Biochemist: What are we designing against, and where on it does the binder sit?

Structural biologist: The target is ribosomal RNA large subunit methyltransferase H, a bacterial enzyme that methylates ribosomal RNA. The site is a mostly greasy surface made of helices and nearby loops, with charged residues among the nonpolar ones. The binder is a small helical protein of 69 residues. Everything here, structures and outcomes alike, is computed; nothing has been measured at the bench.

Biochemist: Here are the starting sequences.
Target: MRIEIISIGKIKERSLRTLCENYSKRIRYYSPIDIVEVKEEKIQDKRRTIDILKREAVRLHRVVRPDIAVGLDIKGRRFSSEELAEFLMRRRSQGQKELQFIIGGPLGLAPEVLDRCAVRWSLSKLTFPHELARVLVLEQIYRAFTILRGESYHK
Starting binder: SATDEAYDRLIEEFEAAAELAGVELMKVAFKIFKRALRKVAKQSGAPSASLQEAIRRLRESHERFLANN

Folding the sequences together gives this model.
């Protein structure tokens, strides 16, 4: 099963970018993975947050496929590491060819994008900086694969 | 104060990340959150002592994480 990470914007922090590259390489041992960076809208005026989110949503709708999309949302479903591992295994055993993880920018994901996602996933009750959230998602996916293989990364 | 609340929020976010992340990511996160605390202090003009206490709390949280992981 191929994994696609669809993210708004680029990681500017070098240390986080290096970690993303490292976790992606580790995940590729278990499953094909591609990262798609969708262009971030410039936040020149915070009074236009709704317009910014709508423009980002237009770009996301071009690449997001509703039946296979997991949207990152603070109000979404929480997963233990074992539950995430079971989720990946179940989608693979059902014959699903691809799985998408959708990660918003600084303003999060537009509601219309979240409404199209088959699953909404919450990392925490708290909102993380969006660059850190991307690295956290990659680490959680990697940890889930190590659990499926009975490896010792997860304790 | 508003500054103290911002420090508390940042430390809570760091601790929430520690519940999910391993040692590699949390070493990077510690540096990022420490820089974030300094930015809050600079923007608010907060006393150096309150910033140093916030940094001490963050470091203690990181050290507890490392001891358990």
């Amino acid at each position: 099963m191929r994994i696609e990470i669809i993210s708004i914007g680029k990681i500017k922090e070098r240390s986080l970018r290096t970690l993303c590259e490292n976790y992606s390489k580790r995940i590729r041992y278990y499953s094909p993975i591609d990262i798609v960076e969708v262009k971030e809208e410039k936040i020149q005026d915070k009074r236009r947050t709704i317009d910014i989110l709508k423009r980002e949503a237009v770009r996301l709708h071009r690449v997001v496929r509703p039946d296979i999309a997991v949207g990152l949302d603070i109000k979404g479903r929480r997963f233990s590491s074992e539950e995430l591992a079971e989720f990946l295994m179940r989608r693979r055993s059902q014959g699903q060819k691809e799985l998408q993880f959708i990660i918003g920018g600084p303003l999060g994901l537009a509601p219309e994008v979240l409404d199209r996602c088959a699953v909404r996933w919450s990392l925490s009750k708290l909102t993380f900086p969006h660059e850190l959230a991307r690295v956290l998602v990659l680490e959680q996916i990697y940890r889930a694969f190590t659990i499926l293989r009975g490896e010792s990364y997860h304790k | 104060s508003a500054t103290d609340e911002a420090y508390d929020r940042l430390i809570e976010e760091f601790e929430a990340a520690a519940e999910l992340a391993g040692v590699e990511l949390m070493k990077v996160a510690f540096k990022i959150f420490k820089r974030a605390l300094r930015k809050v202090a600079k923007q608010s003009g907060a006393p150096s002592a309150s910033l140093q206490e916030a940094i001490r709390r963050l470091r203690e949280s990181h050290e507890r994480f490392l001891a358990n992981n």

Structural biologist: On the target, the helical part of the site includes Leu16, Leu19, Arg26, Leu132, Val135, Leu136, Glu139 and Gln140; the loops add Glu13, Leu123, Leu126 and Phe128. The binder covers these with helix 1, a short loop and helix 2. We test each mutant against the parent sequence, and its substitutions are kept only if it is predicted to be better.

Biochemist: Take Ala29Val and Ile32Leu in helix 2 with His62Phe in helix 3. Is this mutant expected to increase the affinity of the binder for the target?

Structural biologist: Yes, an increase is expected, and all three substitutions join the parent sequence. Binder Ile32 packs against target Leu16; Leu32 keeps that contact and adds target Glu13. Val29 only grazes target Leu132, where Ala29 had no steady contact, and residue 62 touches nothing on the target before or after. The extra nonpolar surface in helix 2 may help, but the three changes can't be separated.

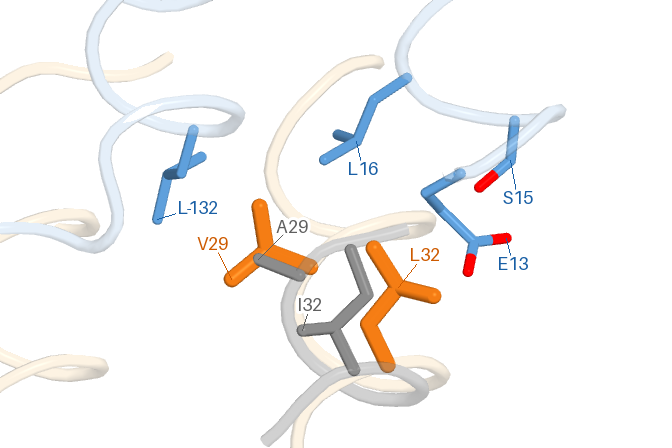
Close-up of Ile32Leu and Ala29Val, with the old side chains gray, the new ones orange and target residues Glu13, Ser15, Leu16 and Leu132 blue. These views use one predicted model apiece and draw its polar contacts as dashes; the text goes by what most predictions agree on, which may be fewer bonds.

Biochemist: Next, Glu13Asp in helix 1 with Glu24Ile and Leu32Val in helix 2. Do they make the binder–target association less stable?

Structural biologist: Yes, association is predicted to become much less stable, so the parent sequence stands. In the parent, binder Glu24 forms a salt bridge with target Arg26 and packs on target Leu19, Leu32 rests on target Glu13 and Leu16, and Glu13 makes only light contact with the loop around target Phe128. The mutant's placement is too uncertain to read new contacts. Isoleucine can't keep the charge pairing, which may contribute, but no single change can be blamed.

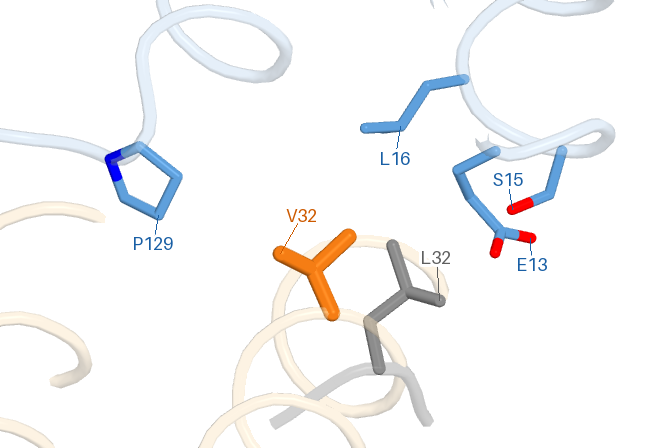
Close-up of Leu32Val beside target residues Glu13, Ser15, Leu16 and Pro129.

Biochemist: Predict the outcome of Ala46Gly, in a loop, on complex formation with the target.

Structural biologist: It is predicted to leave complex formation essentially unaffected, and the substitution isn't carried forward. Neither alanine nor glycine has a steady contact with the target here, so a small change in size probably has little to act on.

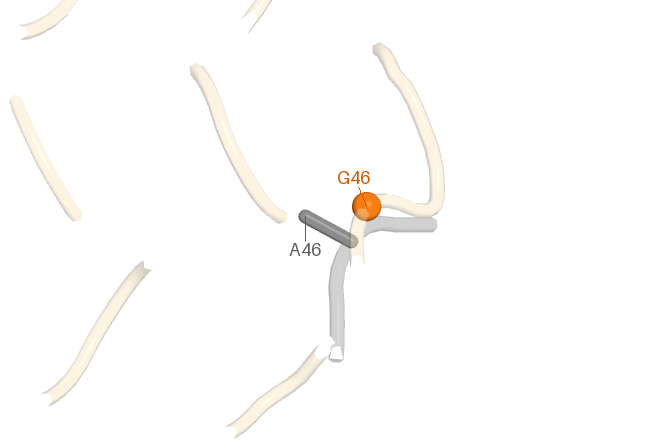
Close-up of Ala46Gly, with no target residue close enough to be drawn.

Biochemist: Could you be kind and say whether the binder attaches better than before after Ala17Ile in helix 1, Gly22Ser in the loop and Ala49Ser in helix 3?

Structural biologist: No, it is predicted to attach less well, and the parent is unchanged. Yet the contacts look richer. Ile17 keeps target Phe128 and adds target Leu132 and Leu136. Ser22 keeps the backbone hydrogen bond to target Glu139, and its side chain adds hydrogen bonds to target Tyr23 and Glu139. Residue 49 touches nothing either way. The one listed loss is binder Phe33's packing on target Leu132, which hardly explains the result.

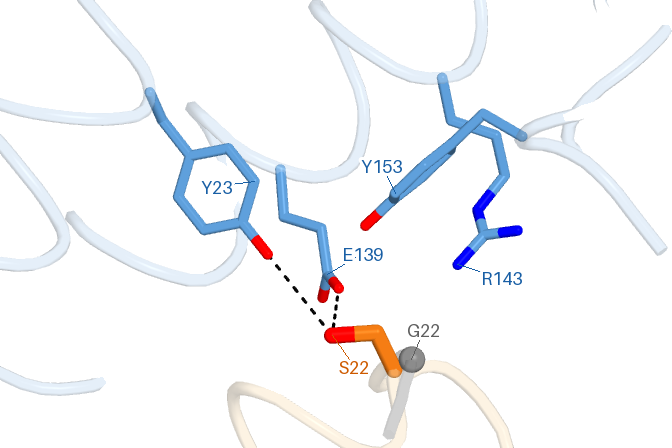
Close-up of Gly22Ser near target residues Tyr23, Glu139, Arg143 and Tyr153.

Biochemist: Leu25Tyr in helix 2: gain, loss or no change?

Structural biologist: A loss, and a large one by prediction; Leu25 stays. In the parent it packs on target Val135, Leu136 and Glu139. Tyr25 keeps the first two, and its side chain hydrogen-bonds to the backbone of target Leu132, but the packing on Glu139 goes, as does binder Glu24's on target Leu19. A bulky aromatic ring probably suits this spot less well than leucine, and the new hydrogen bond doesn't make up for it.

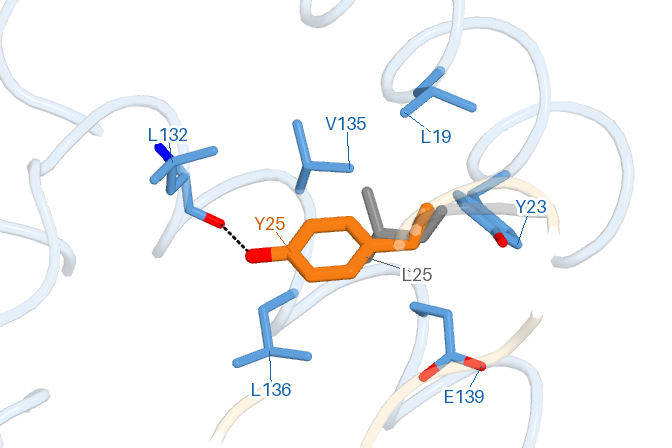
Close-up of Leu25Tyr with target residues Leu19, Tyr23, Leu132, Val135, Leu136 and Glu139.

Biochemist: Now Glu12Leu in helix 1 with Ala21Trp and Gly22Asp in the loop. Is an increase in affinity expected?

Structural biologist: No; a large decrease is expected, and none of the three is kept. In the parent, binder Glu12 lightly touches target Leu126, Ala21 lightly touches target Leu136, Glu139 and Arg143, and Gly22 offers its backbone hydrogen bond to target Glu139. The mutant has no dependable pose. Putting an acidic Asp22 next to acidic Glu139 may be unfavourable, and Trp21 is far larger than alanine, but the shares of blame are unknown.

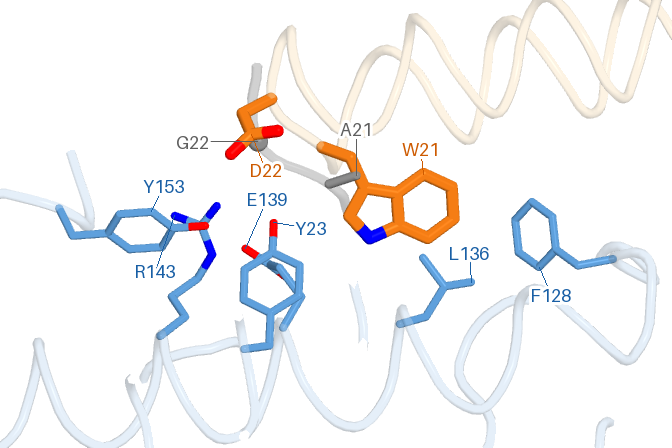
Close-up of Ala21Trp and Gly22Asp around target residues Tyr23, Phe128, Leu136, Glu139, Arg143 and Tyr153.

Biochemist: Does combining Ala16Val and Leu20Val in helix 1 with Leu32Met in helix 2 make the association less stable?

Structural biologist: Yes, much less stable by prediction, so the parent remains. Val16 keeps target Leu126 and Phe128 and adds Lys125. Val20 keeps Phe128, Leu136 and the backbone hydrogen bond to Gln140, but loses Leu123. Met32 keeps Leu16 and loses Glu13. Elsewhere some packing is gained and some lost. Valine's shorter side chain may cover less at position 20, though the contacts alone don't account for so large a drop.

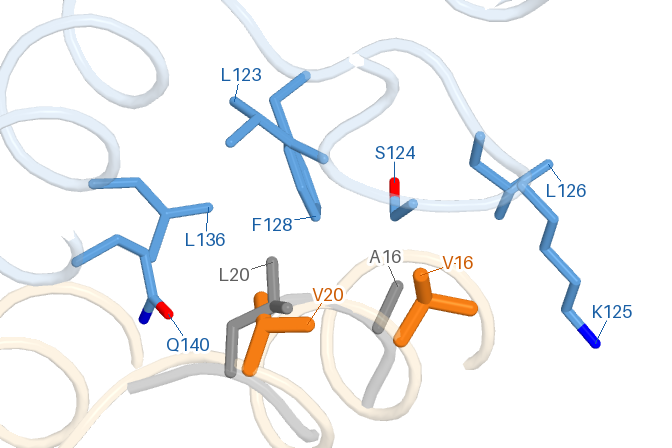
Close-up of Leu20Val and Ala16Val with target residues Leu123, Ser124, Lys125, Leu126, Phe128, Leu136 and Gln140.

Biochemist: Predict the outcome of Ala17Asp in helix 1 with Glu24Asp and Val28Pro in helix 2.

Structural biologist: Complex formation is predicted to be strongly disfavoured, and the parent is retained. There, Ala17 packs on target Phe128, Val28 packs on target Leu19, and Glu24 contacts Leu19 as well as pairing with Arg26. No reliable pose remains to show what replaces these. A charged Asp17 against a greasy aromatic residue is a plausible problem, but the three changes came together.

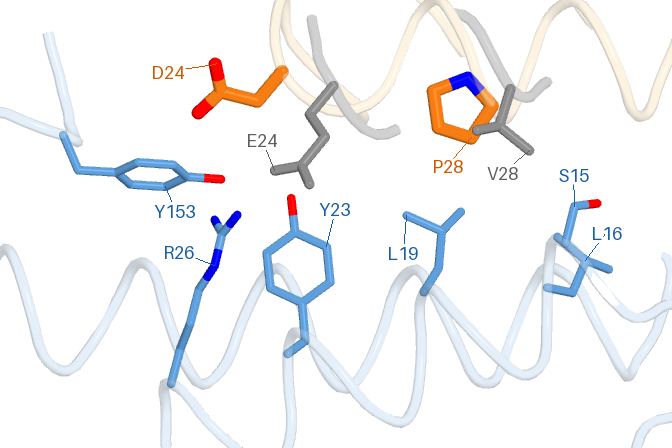
Close-up of Glu24Asp and Val28Pro near target residues Ser15, Leu16, Leu19, Tyr23, Arg26 and Tyr153.

Biochemist: With Ala21Gln in the loop, and Leu32Met and Arg35His in helix 2, does the binder attach better than before?

Structural biologist: No, it is predicted to attach far less well, and the parent carries on. Its Arg35 forms a salt bridge with target Glu13, beside Leu32's packing on Glu13 and Leu16, while Ala21 makes only light contacts. The mutant can't be placed with confidence. Histidine is a weaker partner for an acid because it is often uncharged, but that is only one candidate cause among three.

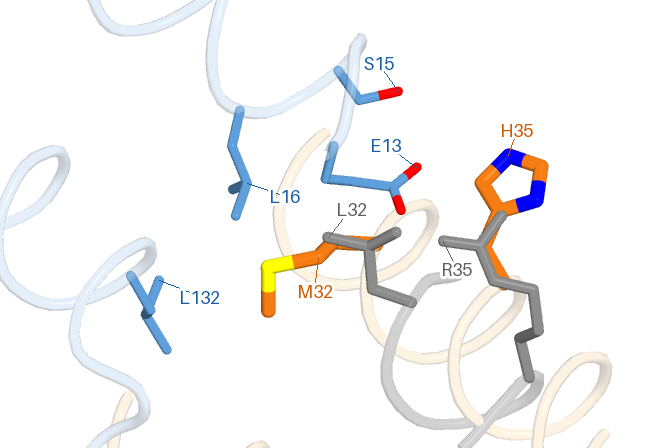
Close-up of Leu32Met and Arg35His with target residues Glu13, Ser15, Leu16 and Leu132.

Biochemist: Gly22Tyr in the loop with Glu24Ile and Arg35Lys in helix 2: gain, loss or no change?

Structural biologist: Loss, again a large predicted one, and nothing is adopted. At stake are Gly22's backbone hydrogen bond to target Glu139 and the salt bridges from binder Glu24 to target Arg26 and from binder Arg35 to target Glu13. The pose is too uncertain to say which survive. Ile24 removes a charge that faces Arg26, a reasonable suspect but not an isolated one.

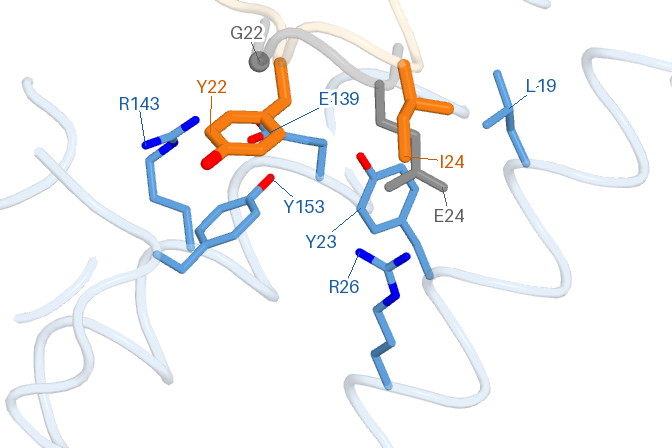
Close-up of Glu24Ile and Gly22Tyr near target residues Leu19, Tyr23, Arg26, Glu139, Arg143 and Tyr153.

Biochemist: Gly22Gln by itself, then. Is it expected to increase affinity?

Structural biologist: No; a large decrease is expected, and Gly22 stays. This time one change carries the whole effect. The backbone hydrogen bond to target Glu139 disappears. Instead, the Gln22 side chain packs on target Tyr153 and hydrogen-bonds to its backbone, while binder Leu25 loses target Leu136. The likely reason is size: a long side chain is hard to fit where glycine has none.

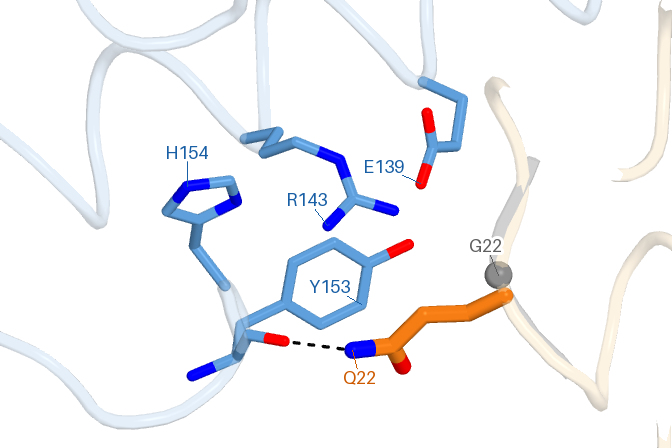
Close-up of Gly22Gln with target residues Glu139, Arg143, Tyr153 and His154.

Biochemist: Does Leu32Ala, in helix 2, make the association less stable?

Structural biologist: Yes, it is predicted to be less stable, so Leu32 is kept. Ala32 still packs on target Glu13 but no longer reaches Leu16. Around it the contacts shuffle: binder Glu13 gains target Pro129, Val29 gains Leu132, Ala17 trades Phe128 for Leu136, and Glu24 loses Leu19. Alanine is probably too small to fill the space leucine covers.

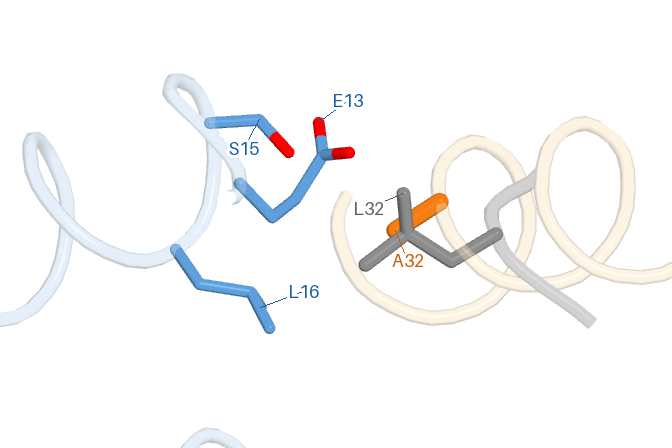
Close-up of Leu32Ala beside target residues Glu13, Ser15 and Leu16.

Biochemist: Predict the outcome of Arg35Lys alone, also in helix 2.

Structural biologist: Complex formation is predicted to be about the same, and the parent keeps its arginine. Arg35's salt bridge with target Glu13 gives way to no steady contact at Lys35, yet little changes. The positive charge is preserved, which may be enough here. It also makes Arg35Lys an unlikely main culprit in the earlier triple mutant.

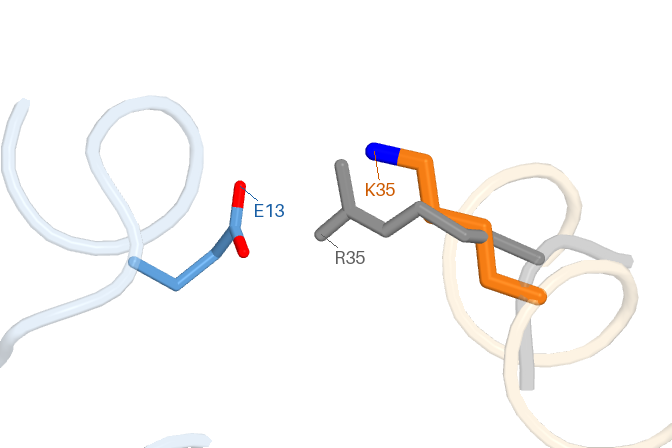
Close-up of Arg35Lys with target residue Glu13.

Biochemist: And after Ala16Ile in helix 1, Ala21Asn in the loop and Arg35Asn in helix 2, does the binder attach better?

Structural biologist: No, far less well by prediction, and the parent is untouched. It has Ala16 packed on target Leu126 and Phe128, Ala21 lightly touching Leu136, Glu139 and Arg143, and Arg35 paired with Glu13. The mutant's pose is unreliable. Unlike lysine, Asn35 drops the positive charge, which may matter, but two other changes came with it.

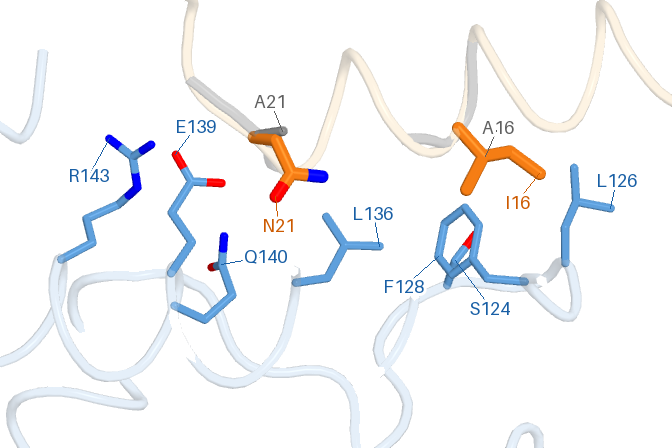
Close-up of Ala21Asn and Ala16Ile, laid onto the earlier design's pose, with target residues Ser124, Leu126, Phe128, Leu136, Glu139, Gln140 and Arg143.

Biochemist: Leu20Arg in helix 1: gain, loss or no change?

Structural biologist: A predicted loss, so Leu20 remains. Leucine packs on target Leu123, Phe128 and Leu136. Arg20 keeps Leu123, adds Gln140, and its side chain hydrogen-bonds to the backbones of Phe79 and Leu123, but Phe128 and Leu136 are lost. The backbone hydrogen bond to Gln140 persists. A charged side chain is probably a poor replacement for greasy packing here.

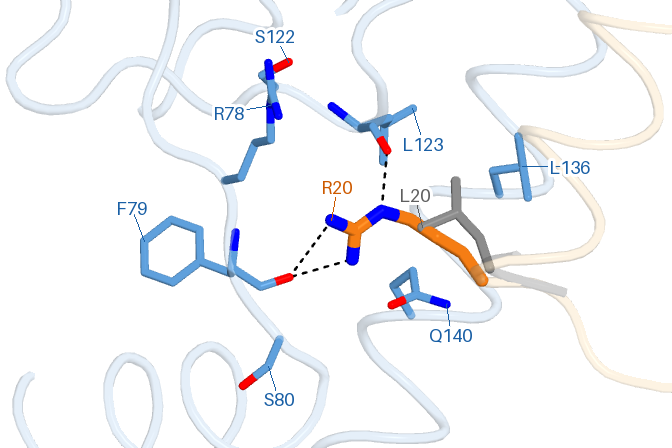
Close-up of Leu20Arg with target residues Arg78, Phe79, Ser80, Ser122, Leu123, Leu136 and Gln140.

Biochemist: Is Glu13Val, in helix 1, expected to increase affinity?

Structural biologist: Yes, an increase is expected, and Val13 enters the parent sequence. Binder Glu13 only brushes target Leu126, Thr127, Phe128 and Pro129, whereas Val13 packs firmly on Phe128. A nonpolar side chain likely suits that aromatic neighbour better than a charged one.

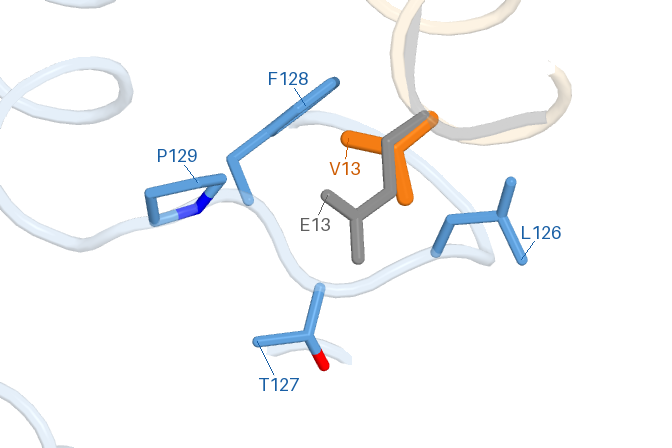
Close-up of Glu13Val near target residues Leu126, Thr127, Phe128 and Pro129.

Biochemist: On that new parent, do Ala16Val and Ala17Phe in helix 1 with Gly22Tyr in the loop make the association less stable?

Structural biologist: Yes, much less stable by prediction, and the Val13 parent stands. Its Ala16 and Ala17 both pack on target Phe128, with Gly22 bonded through its backbone to Glu139. No trustworthy pose shows the replacements. All three side chains grow, so crowding is a fair guess, with no way to divide the blame.

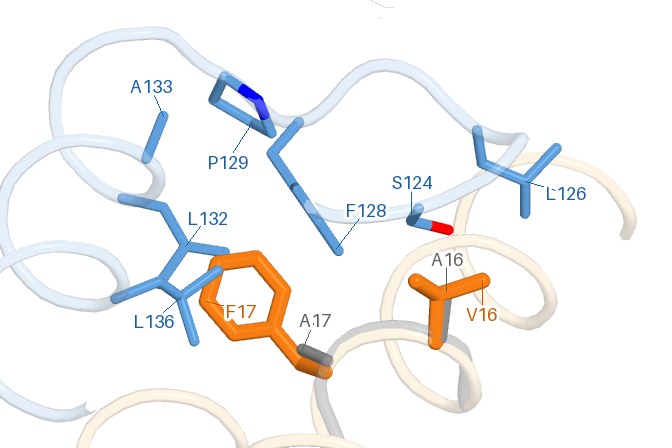
Close-up of Ala17Phe and Ala16Val, laid onto the earlier design's pose, with target residues Ser124, Leu126, Phe128, Pro129, Leu132, Ala133 and Leu136.

Biochemist: Predict the outcome of Leu25Phe in helix 2.

Structural biologist: Complex formation is predicted to be disfavoured, though less severely than with tyrosine there, and leucine stays. Phe25 keeps target Val135, Leu136 and Glu139 and adds Leu19 and Leu132. Binder Leu20 gains Gln140, while Ala16 loses Leu126. The contact list doesn't explain the drop; as with tyrosine, a bulky ring may simply fit less well.

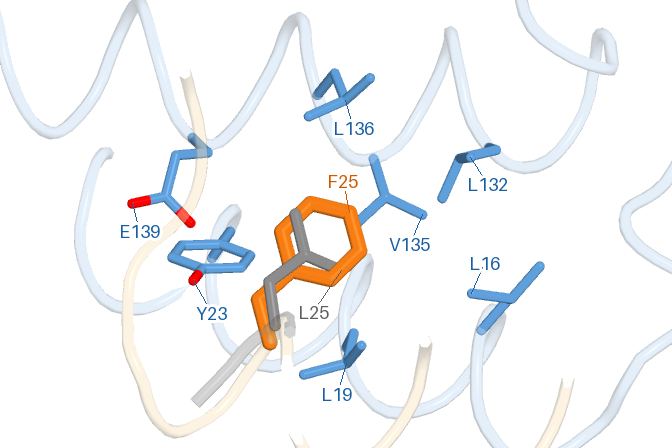
Close-up of Leu25Phe with target residues Leu16, Leu19, Tyr23, Leu132, Val135, Leu136 and Glu139.

Biochemist: Does the binder attach better after Val13Gln and Ala17Ser in helix 1 with Ala21Met in the loop?

Structural biologist: No, it is predicted to attach far less well, and the parent is kept. Val13 and Ala17 pack on target Phe128 there, and Ala21 makes light contacts. The mutant's pose is uncertain. Gln13 and Ser17 both put polar groups near Phe128, a possible weakness, but Met21 changes too.

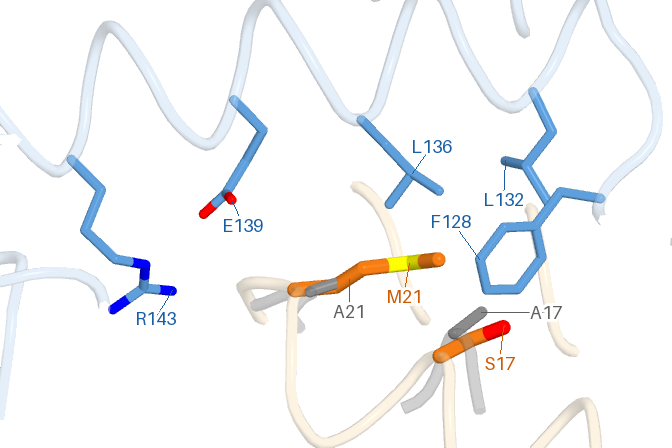
Close-up of Ala21Met and Ala17Ser with target residues Phe128, Leu132, Leu136, Glu139 and Arg143.

Biochemist: So which sequence comes out best overall?

Structural biologist: The parent with Glu13Val, Ala29Val, Ile32Leu and His62Phe. It is predicted to be far better than the starting binder, with a confidently modelled interface.
Final binder: SATDEAYDRLIEVFEAAAELAGVELMKVVFKLFKRALRKVAKQSGAPSASLQEAIRRLRESFERFLANN

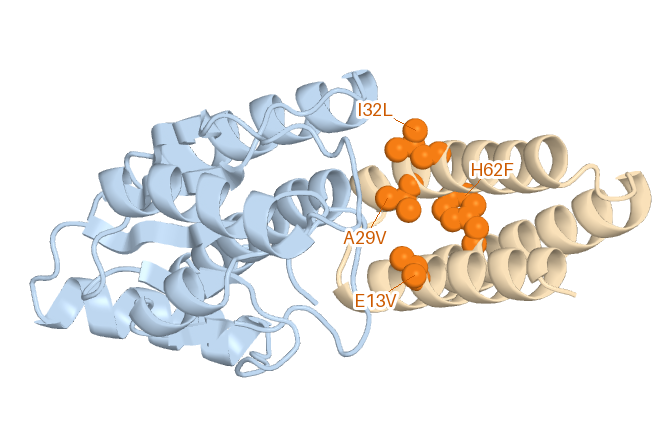
The whole final complex, with the target pale blue, the binder pale orange and the side chains that differ from the start shown as orange spheres.

Biochemist: What does this target want from a binder?

Structural biologist: The predictions favor a greasy face with a few well-placed polar contacts. In helix 1, they favor valine at 13 against target Phe128, and leucine rather than arginine at 20. In helix 2, they favor leucine at 25, where both aromatic rings do worse, and leucine at 32, where alanine falls short. In the loop, glycine at 22 is best left alone: glutamine by itself is very costly, and every mutant carrying another residue there also does worse.

Other lessons are softer, because the changes came in groups. Small alanines at 16, 17 and 21 look preferable, as does Glu24 facing target Arg26. At 35, lysine serves about as well as arginine, so a steady salt bridge to target Glu13 seems unnecessary. The individual worth of Val29 and Phe62 is unknown.

What the predictions advise against is charge on the greasy patch, bulk at the loop glycine, and trusting contact counts alone: several mutants gain contacts and are still predicted to bind less well.